Engineer: What is the target, and where does the binder sit on it?

Analyst: It is a transport-associated OB type 1 domain-containing protein from Alphaproteobacteria, possibly just one domain of it. The site spans several strands and their adjoining loops, one of them rich in acidic residues.

Engineer: The target sequence is MEISAKNQIRGIVTSVIHGQSYAQIAVEQTDADEQPTGSFIHAAVPVDICKRMNLSKGNHVTCIFPAATVILAKH

The starting binder, an antibody Fv, is VH: QVQLKESGPGLVAPSQSLSITCTVSGFSLSDYHVNWVRQPPEKGLEWLGMITKRGNTYYNSALKSRLSITKDNSKSQVFLKMNSLQTDDTARYYCAMKKSPYALAYWGQGTLVTVSA VL: NIMMTQSPSSLAVSAGEKVTMSCKSSQSYTPDNPLDVYIAWYQQKPGQSPKLLIYWADERYSGVPDRFTGSGSGTDFTLTINSVQTEDLAVYYCHQSYKIYTFGGGTKLEIK

A model of the two together, with the target as the first chain:
């Protein structure tokens, strides 16, 4: 599978909470050894899709998002 | 079939070094992490460290200065070295494999190491 | 390092009784970033190597009887055996696998 989005972050699913319409999913970014980094990415996935994919705690996933969606905050 | 087997010296004198070999089969060391855990007689489990599939090492902070974990992927062997042994290092030493999504799902039988003059 | 504190250190019950044992971590994640996925429980019967019982705080490993239940979140985790069998004589360890792994001190279960 080829994907045009440049932001692709590997992680482990740490939480899946089903709402009425959307599942709230927390993913901890992992390094090349699949070790946790302490940085998190949050996703909202339609409940029917989450169930169809069988997304659960401990799954290894790739978080994919377009460059245009990134918001930068300078300190 | 995943198997791990520890081989060590049995008896070691104080102040000497310990070397234990974990020989694995049924999986590749380039695909999985291997952990070392010890258990003194009639006491609890103590994690010593691990070597990752890519060869990076993590150690128990209390023991880090005395520990070295290495491996040889082609021989399917993982090596534990511990320096400056004392009598309280007497324990059964295990190697164990973490398989995603599981914690330490596969364990060896362990090898007893006695540190005595 | 994340420290794991187990209680009680030992207990004795009759077969068929319900047993609950506790494991407390020295660090917690917020509700958004739970530690749960890194929590496991092990059973060690006399003379044997440890065996994985529970991973991700509440998921039974393959072949583990459904009388074993893991629960908890945040800093407080529990292993429950709802109807203890004589073969459940063992020491039970909780374990966390976040970067630097740590085991709890163990809970020894004896059957009267």
């Amino acid at each position: 599978m080829e994907i045009s989005a440049k932001n692709q972050i590997r992680g482990i699913v740490t939480s899946v909470i089903h709402g009425q319409s959307y599942a709230q999913i927390a993913v901890e970014q992992t390094d090349a050894d699949e070790q946790p980094t302490g940085s998190f990415i949050h996703a909202a996935v339609p409940v029917d899709i989450c169930k169809r994919m069988n997304l659960s705690k401990g799954n290894h996933v790739t978080c994919i998002f377009p460059a245009a969606t990134v918001i930068l905050a300078k300190h | 079939q995943v198997q791990l087997k520890e081989s060590g010296p049995g008896l070691v004198a104080p102040s000497q070094s310990l070397s234990i070999t974990c020989t694995v089969s049924g999986f590749s060391l380039s695909d999985y992490h291997v952990n070392w855990v010890r258990q003194p007689p009639e006491k609890g489990l103590e994690w010593l460290g691990m070597i990752t599939k890519r060869g990076n090492t993590y150690y128990n902070s209390a023991l880090k200065s005395r520990l070295s974990i290495t491996k040889d992927n082609s021989k399917s062997q993982v090596f534990l070295k511990m320096n400056s042994l004392q009598t309280d290092d007497t324990a059964r030493y295990y190697c164990a494999m973490k398989k995603s999504p599981y914690a330490l799902a596969y364990w060896g039988q362990g090898t007893l190491v006695t540190v005595s003059a | 390092n994340i420290m794991m504190t187990q209680s009680p250190s030992s207990l004795a019950v009759s077969a068929g009784e319900k047993v609950t044992m506790s494991c407390k971590s020295s660090q917690s994640y917020t509700p958004d970033n739970p530690l749960d996925v890194y929590i496991a429980w092990y059973q060690q019967k006399p003379g044997q190597s440890p065996k994985l019982l529970i991973y991700w705080a509440d998921e039974r490993y393959s072949g583990v009887p459904d009388r074993f239940t893991g629960s908890g979140s945040g800093t407080d985790f529990t292993l429950t055996i709802n109807s203890v069998q004589t073969e459940d004589l063992a020491v039970y360890y909780c374990h966390q696998s976040y970067k630097i792994y740590t085991f709890g001190g163990g809970t020894k279960l004896e059957i009267k």

I use H: and L: for heavy and light chain residues, numbered sequentially along each chain, and no prefix for the target's. How does the starting design sit?

Analyst: Every structure and binding change here is a model's prediction, not a measurement. Heavy chain CDR1 and CDR2 surround the loop carrying Asp33 and Glu34, while CDR3 reaches His60. The light chain covers Thr14, Glu28, Pro36, Phe40 and Lys57.

Engineer: What does asparagine in place of L:Pro34, in CDR1, do?

Analyst: It is predicted to boost binding. Proline only grazes Thr14, whereas asparagine hydrogen bonds to its backbone. An amide can donate a bond that proline cannot, which plausibly explains the gain. This mutant becomes the current lead.

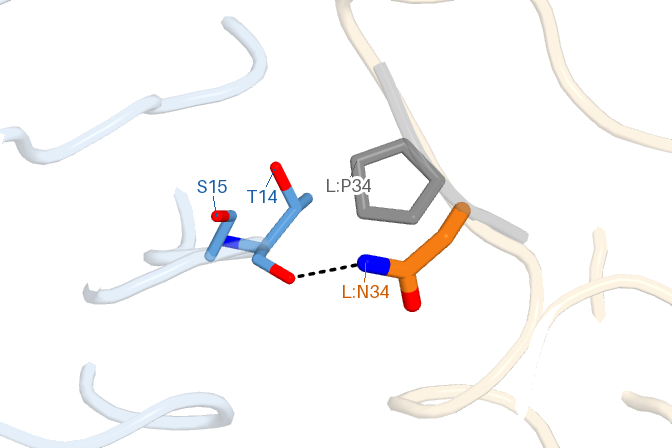
Asparagine in place of L:Pro34 near Thr14 and Ser15, with the old side chain gray, the new one orange and target residues blue. Dashes in these pictures mark polar contacts in a single prediction; the text counts only contacts that most of the models share.

Engineer: And tyrosine in place of H:Arg54 in CDR2, with tryptophan in place of L:Asp32 in CDR1?

Analyst: That scores below the current lead. Tyrosine still rests against Ala32 and Asp33, but the backbone hydrogen bond to Asp33 goes. Tryptophan spreads over Ala26, Phe40 and His42, giving up aspartate's hydrogen bond to His42. The added packing apparently fails to repay the polar losses, though either edit could be responsible.

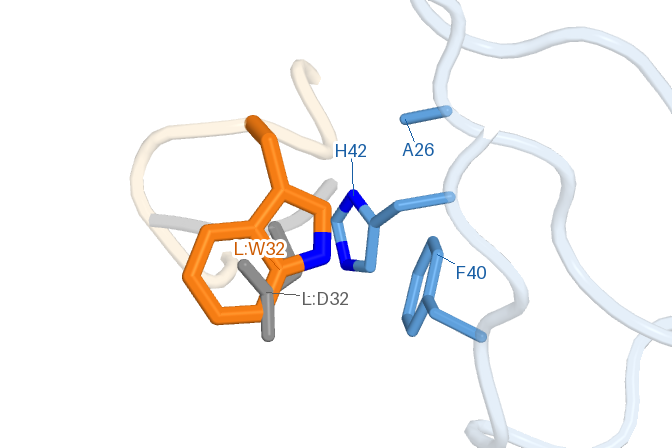
Tryptophan in place of L:Asp32, with Ala26, Phe40 and His42.

Engineer: What about glutamate in place of L:Tyr38, in CDR1?

Analyst: Predicted binding is reduced. Tyrosine hydrogen bonds to Glu28 and lies against Pro36, and glutamate keeps neither contact. It removes the ring and brings a negative charge near another, and both probably hurt.

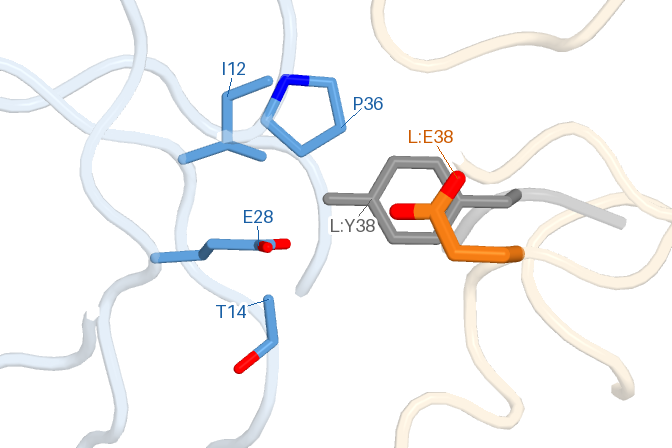
Glutamate in place of L:Tyr38, with Ile12, Thr14, Glu28 and Pro36.

Engineer: Take threonine in place of H:His33, asparagine in place of L:Asp36 and leucine in place of L:Val37, all in the CDR1 loops.

Analyst: The combination is predicted to be deleterious. Threonine loses histidine's packing against Asp33 and its bond to that backbone. Asparagine drops a faint contact with Lys57, while leucine adds Ile12 to valine's contacts with Thr14 and Lys57. Losing the histidine is a plausible cause, but it is not isolated.

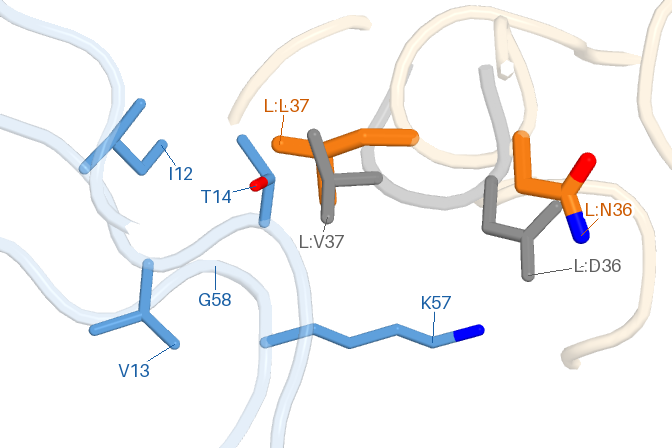
Leucine in place of L:Val37 and asparagine in place of L:Asp36, near Ile12, Thr14 and Lys57.

Engineer: How about lysine in place of H:Arg54, glutamate in place of L:Asp36 and tyrosine in place of L:Ala57 in CDR2?

Analyst: Together they are predicted to diminish binding. Lysine retains Ala32 but loses Asp33, so keeping the charge does not preserve arginine's contacts. Glutamate finds no lasting partner. The new tyrosine leans on Lys57, but neighbouring L:Trp56 loses its backbone bond to that residue, perhaps through crowding.

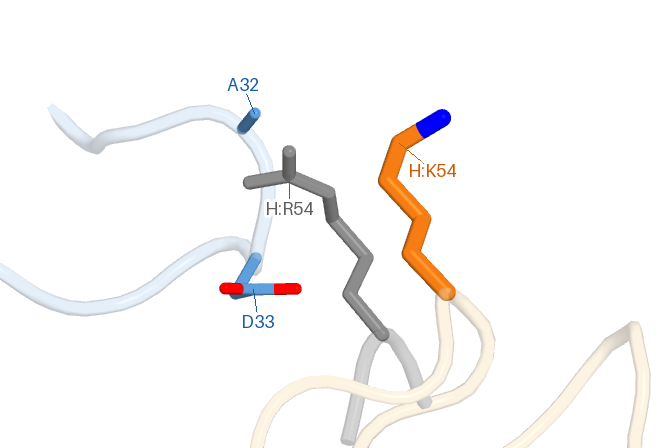
Lysine in place of H:Arg54, beside Ala32 and Asp33.

Engineer: Suppose we have phenylalanine in place of both H:Tyr58, in CDR2, and L:Tyr38.

Analyst: Predicted binding is essentially unchanged, and the current lead stays. H:Phe58 lets go of Gln35. L:Phe38 cannot hydrogen bond to Glu28 but still covers Pro36. Set beside the glutamate mutant, this suggests the ring there matters more than the hydroxyl.

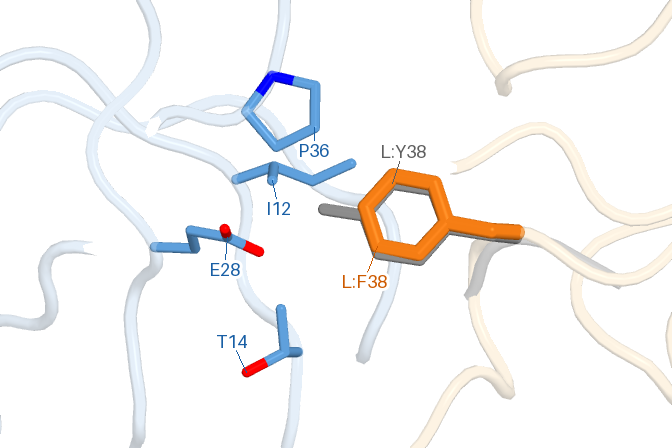
Phenylalanine in place of L:Tyr38, with Ile12, Thr14, Glu28 and Pro36.

Engineer: What happens with asparagine in place of H:Thr52, in CDR2?

Analyst: It scores below the current lead. Like threonine, asparagine touches and hydrogen bonds to Asp33, but its neighbours change. H:His33 loses its hold on Asp33 and H:Arg54 its backbone bond, despite a new salt bridge from that arginine and a bond from H:Tyr58. The longer side chain may unsettle a tight cluster.

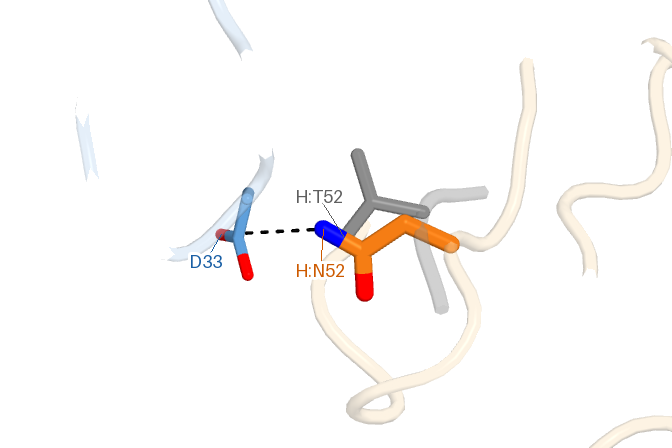
Asparagine in place of H:Thr52, beside Asp33.

Engineer: And serine in place of H:Thr52, with tyrosine in place of H:Ser100 in CDR3?

Analyst: This pair is predicted to be beneficial and becomes the current lead. Serine keeps threonine's contacts with Asp33. Tyrosine trades a hydrogen bond to His60 for one to Asn59 and lies against both. H:His33 gains a bond to Glu34, and H:Asn56 and H:Tyr58 gain contacts with Asp33 as H:Arg54 loses its own. A roomier cluster or the ring's broader reach could explain the gain.

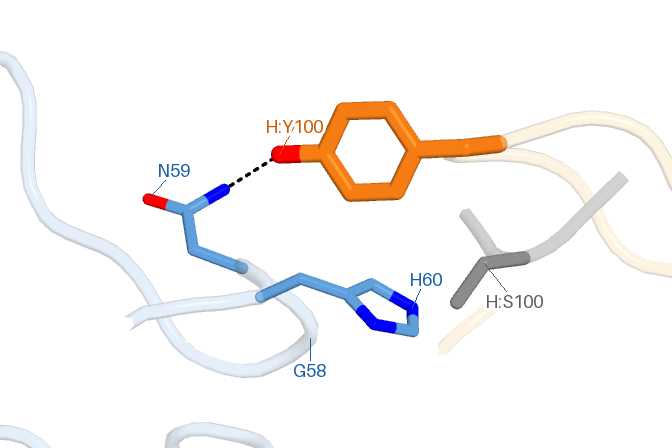
Tyrosine in place of H:Ser100 near Gly58, Asn59 and His60, with the old binder laid onto the new pose.

Engineer: What about threonine in place of H:Ser52, proline in place of L:Val37 and alanine in place of L:Tyr61 in CDR2?

Analyst: Predicted binding is sharply reduced. Threonine keeps the Asp33 contacts, and position L:61 has no steady contact either way. Proline retains Thr14 but loses valine's packing on Lys57 and Gly58, and H:Tyr100 leaves Asn59. Since earlier leads carry that threonine, I suspect proline's rigid backbone, without proof.

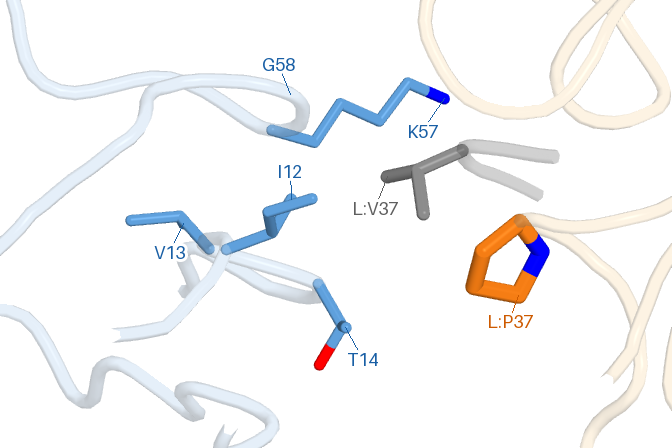
Proline in place of L:Val37, with Ile12, Thr14, Lys57 and Gly58.

Engineer: Consider asparagine in place of both H:Ser52 and H:Lys53, with aspartate in place of L:Asn33 in CDR1.

Analyst: That scores far below the current lead, and the complex is too uncertain to read new contacts from. The edits remove the lysine's salt bridge with Glu34, repeat an asparagine already unfavorable at H:52, and add negative charge near an acidic site. Any of these could contribute.

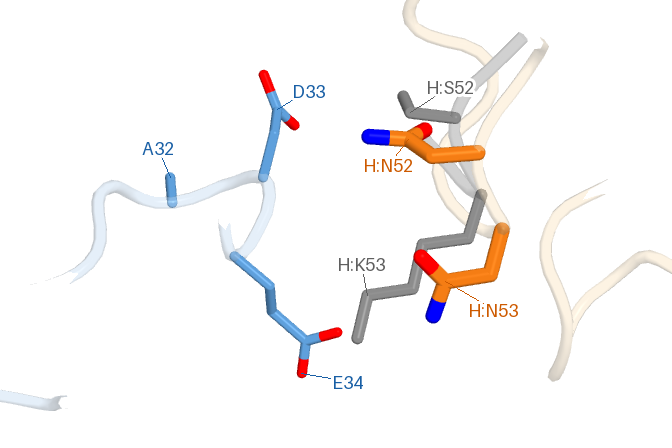
Asparagine in place of H:Ser52 and H:Lys53, near Ala32, Asp33 and Glu34.

Engineer: How does methionine in place of H:Lys98 in CDR3 fare, with phenylalanine in place of L:Tyr29 in CDR1?

Analyst: The pair is predicted to be neutral and is not kept. Neither position holds the target before or after. Heavy CDR3 does rearrange: H:Tyr100 leaves Asn59 and His60, while H:Pro101 meets His60 and H:Tyr102 reaches Ile12 and Glu34. Those exchanges seem to balance.

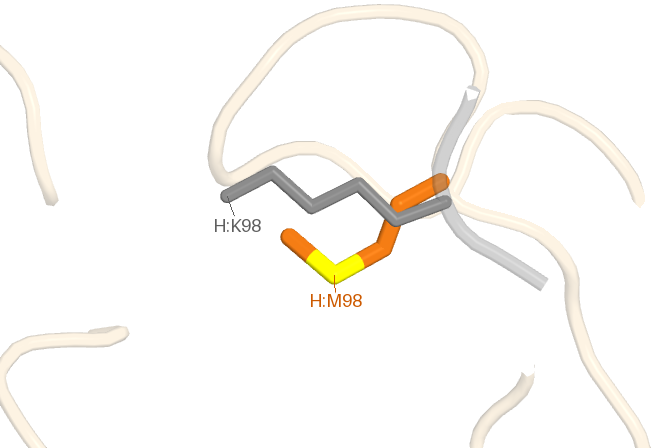
Methionine in place of H:Lys98, with no target residue close enough to draw.

Engineer: And isoleucine in place of H:Lys53, with tryptophan in place of L:Val37?

Analyst: They are predicted to diminish binding greatly. Isoleucine cannot form the salt bridge with Glu34, and H:His33 loses its bond there too. Tryptophan keeps Thr14 and Lys57, drops Gly58, and adds Ile12 and a hydrogen bond to Glu28. Abandoning Glu34 may be the larger cost, though the bulky ring could also disturb the fit.

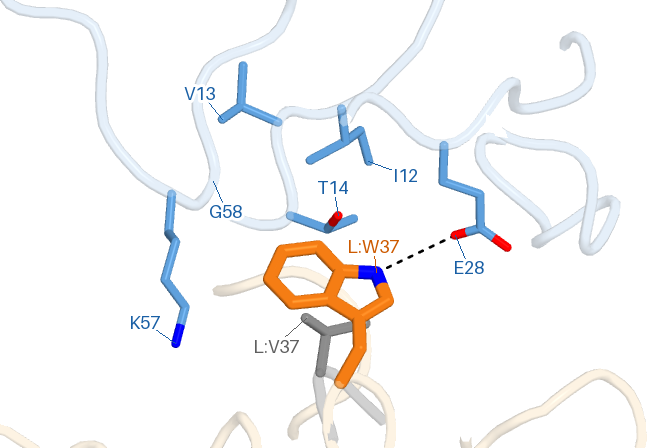
Tryptophan in place of L:Val37 near Ile12, Thr14, Glu28 and Lys57, with the old binder laid onto the new pose.

Engineer: What of arginine in place of H:Ser52, threonine in place of L:Asn33 and phenylalanine in place of L:Tyr38?

Analyst: This mutant is predicted to be strongly deleterious, and no reliable binding arrangement emerges. The phenylalanine is tolerated in an earlier mutant, and L:Asn33 has no steady contact in the current lead. That points tentatively to arginine, whose charge suits Asp33 but whose length may not fit.

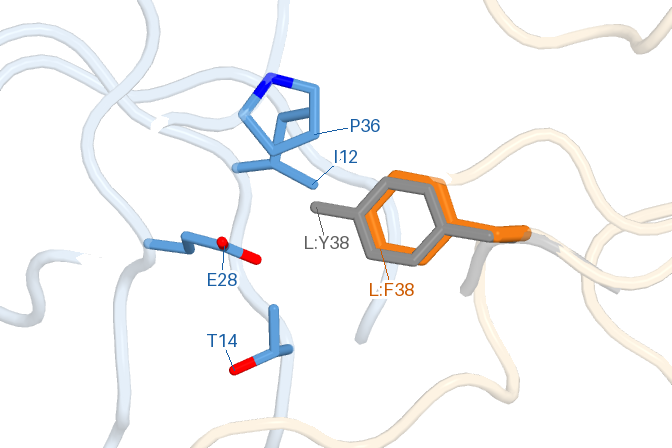
Phenylalanine in place of L:Tyr38, shown with Ile12, Thr14, Glu28 and Pro36.

Engineer: What does methionine in place of L:Leu35, in CDR1, do?

Analyst: Predicted binding is about unchanged, so leucine stays. Neither hydrophobic side chain engages the target. H:Tyr100 loses Asn59 at no evident cost, suggesting that contact is dispensable.

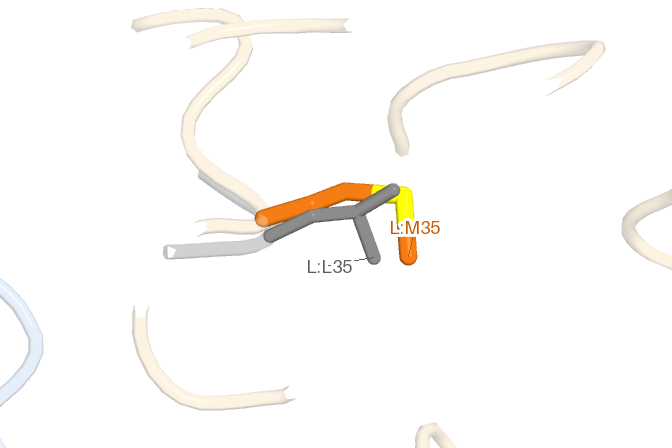
Methionine in place of L:Leu35, with no target residue close enough to draw.

Engineer: And aspartate in place of H:Tyr102, in CDR3?

Analyst: It scores level with the current lead and is not adopted. Tyrosine has no steady contact, while aspartate touches His60 and hydrogen bonds to it. The bond may only repay the cost of taking a carboxylate out of water.

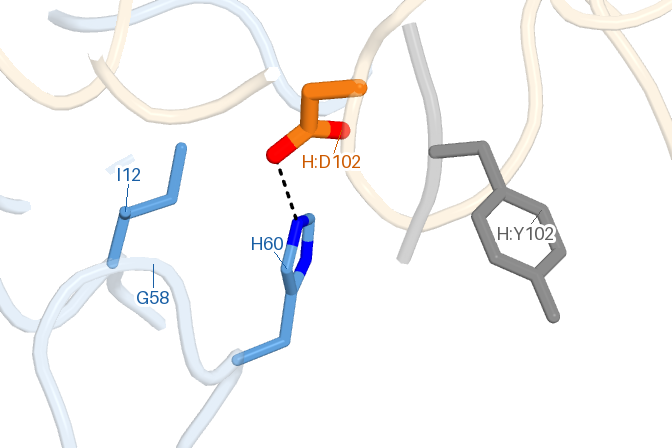
Aspartate in place of H:Tyr102 near Ile12, Gly58 and His60, with the old binder laid onto the new pose.

Engineer: What if aspartate in place of H:Tyr102 comes with glycine in place of L:Ala57 and leucine in place of L:Ser97 in CDR3?

Analyst: The set is predicted to be neutral, leaving the current lead in place. Aspartate again bonds to His60, and neither edited light chain position engages the target. L:Tyr101 gains a hydrogen bond to Gln35 while H:Tyr100 stops packing on Asn59, with no apparent net benefit.

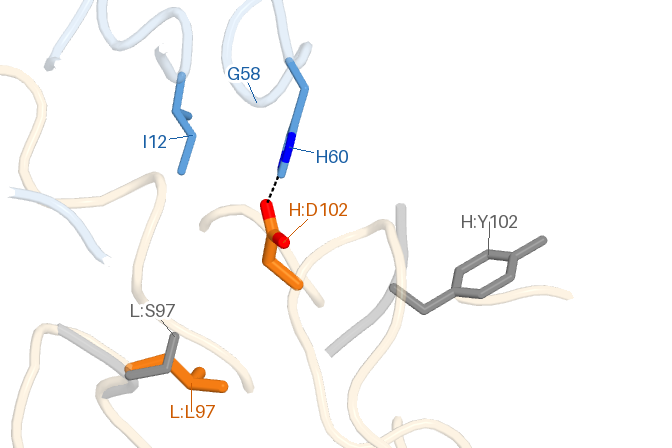
Aspartate in place of H:Tyr102 and leucine in place of L:Ser97, with Ile12, Gly58 and His60, and the old binder laid onto the new pose.

Engineer: How about serine in place of both H:Asn56, in CDR2, and L:Tyr38?

Analyst: Predicted binding is reduced. H:Ser56 still hydrogen bonds to Asp33 but no longer packs against it, and L:Ser38 reaches neither Glu28 nor Pro36. H:Tyr100 also leaves Asn59 and His60. The result fits a need for a ring at L:38, though the other edit may share the blame.

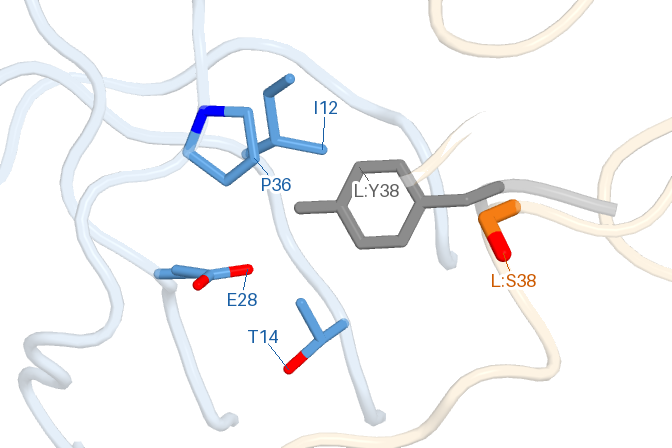
Serine in place of L:Tyr38, with Ile12, Thr14, Glu28 and Pro36.

Engineer: And methionine in place of H:Lys98, glycine in place of H:Ala103 and leucine in place of L:Ser97, all in the CDR3 loops?

Analyst: This scores above the current lead and replaces it. None of these positions holds the target before or after, but H:Tyr100 moves its packing from Asn59 and His60 to Ile12, Glu34 and Pro36. The edits may reshape the loop to give the ring a more hydrophobic seat. Methionine and leucine each appear in neutral mutants, but glycine is never tested alone, so no single edit earns the credit.

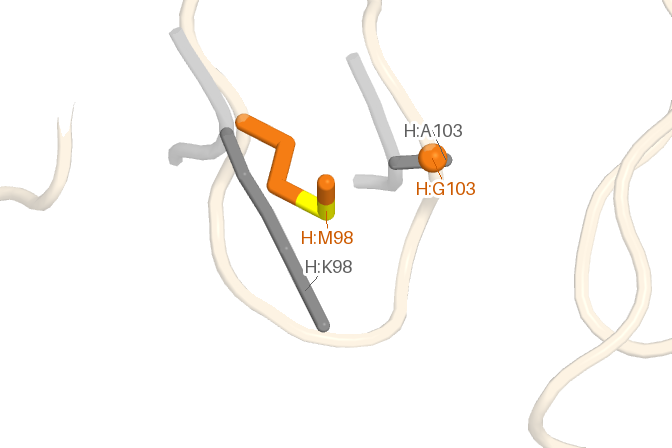
Methionine in place of H:Lys98 and glycine in place of H:Ala103, with no target residue close enough to draw.

Engineer: Which design comes out best overall?

Analyst: That one, carrying H:Ser52, H:Met98, H:Tyr100, H:Gly103, L:Asn34 and L:Leu97. It scores far above the start, with moderate confidence in the predicted interface, although the bond from L:Asn34 to Thr14 is no longer a steady feature.

Its sequence is VH: QVQLKESGPGLVAPSQSLSITCTVSGFSLSDYHVNWVRQPPEKGLEWLGMISKRGNTYYNSALKSRLSITKDNSKSQVFLKMNSLQTDDTARYYCAMMKYPYGLAYWGQGTLVTVSA VL: NIMMTQSPSSLAVSAGEKVTMSCKSSQSYTPDNNLDVYIAWYQQKPGQSPKLLIYWADERYSGVPDRFTGSGSGTDFTLTINSVQTEDLAVYYCHQLYKIYTFGGGTKLEIK

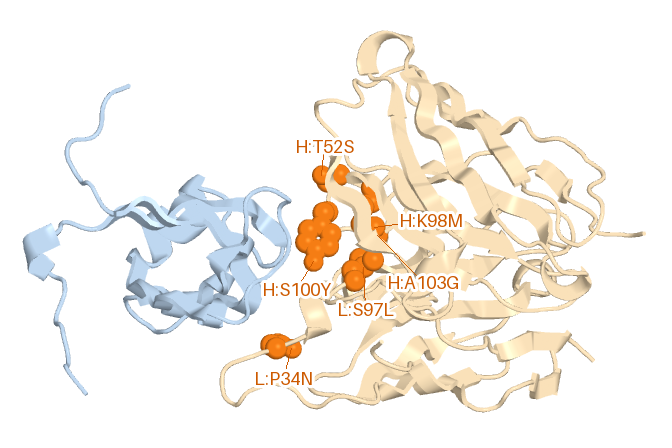
The whole final complex, with the target pale blue, the binder pale orange and side chains that differ from the start as orange spheres.

Engineer: So what does this target want from a binder?

Analyst: The predictions favor hydrogen bond donors and positive charge around Asp33 and Glu34: H:His33, H:Asn56 and H:Tyr58, salt bridges from H:Lys53 and H:Arg54, and a small hydroxyl side chain at H:52. They favor aromatic rings around Pro36, from H:Tyr100, L:Tyr38 and L:Tyr98, the last two also bonding to Glu28. At Lys57 they favor packing from compact L:Val37 and from L:Trp56, with salt bridges from L:Asp36 and L:Asp58.

They disfavor longer side chains at H:52 and losing the ring at L:38. Replacing H:His33, H:Lys53, H:Arg54 or L:Val37 also looks risky, though that evidence comes only from combined edits. An extra contact alone is no promise of better predicted binding, and residues away from the target may matter through the loops they shape.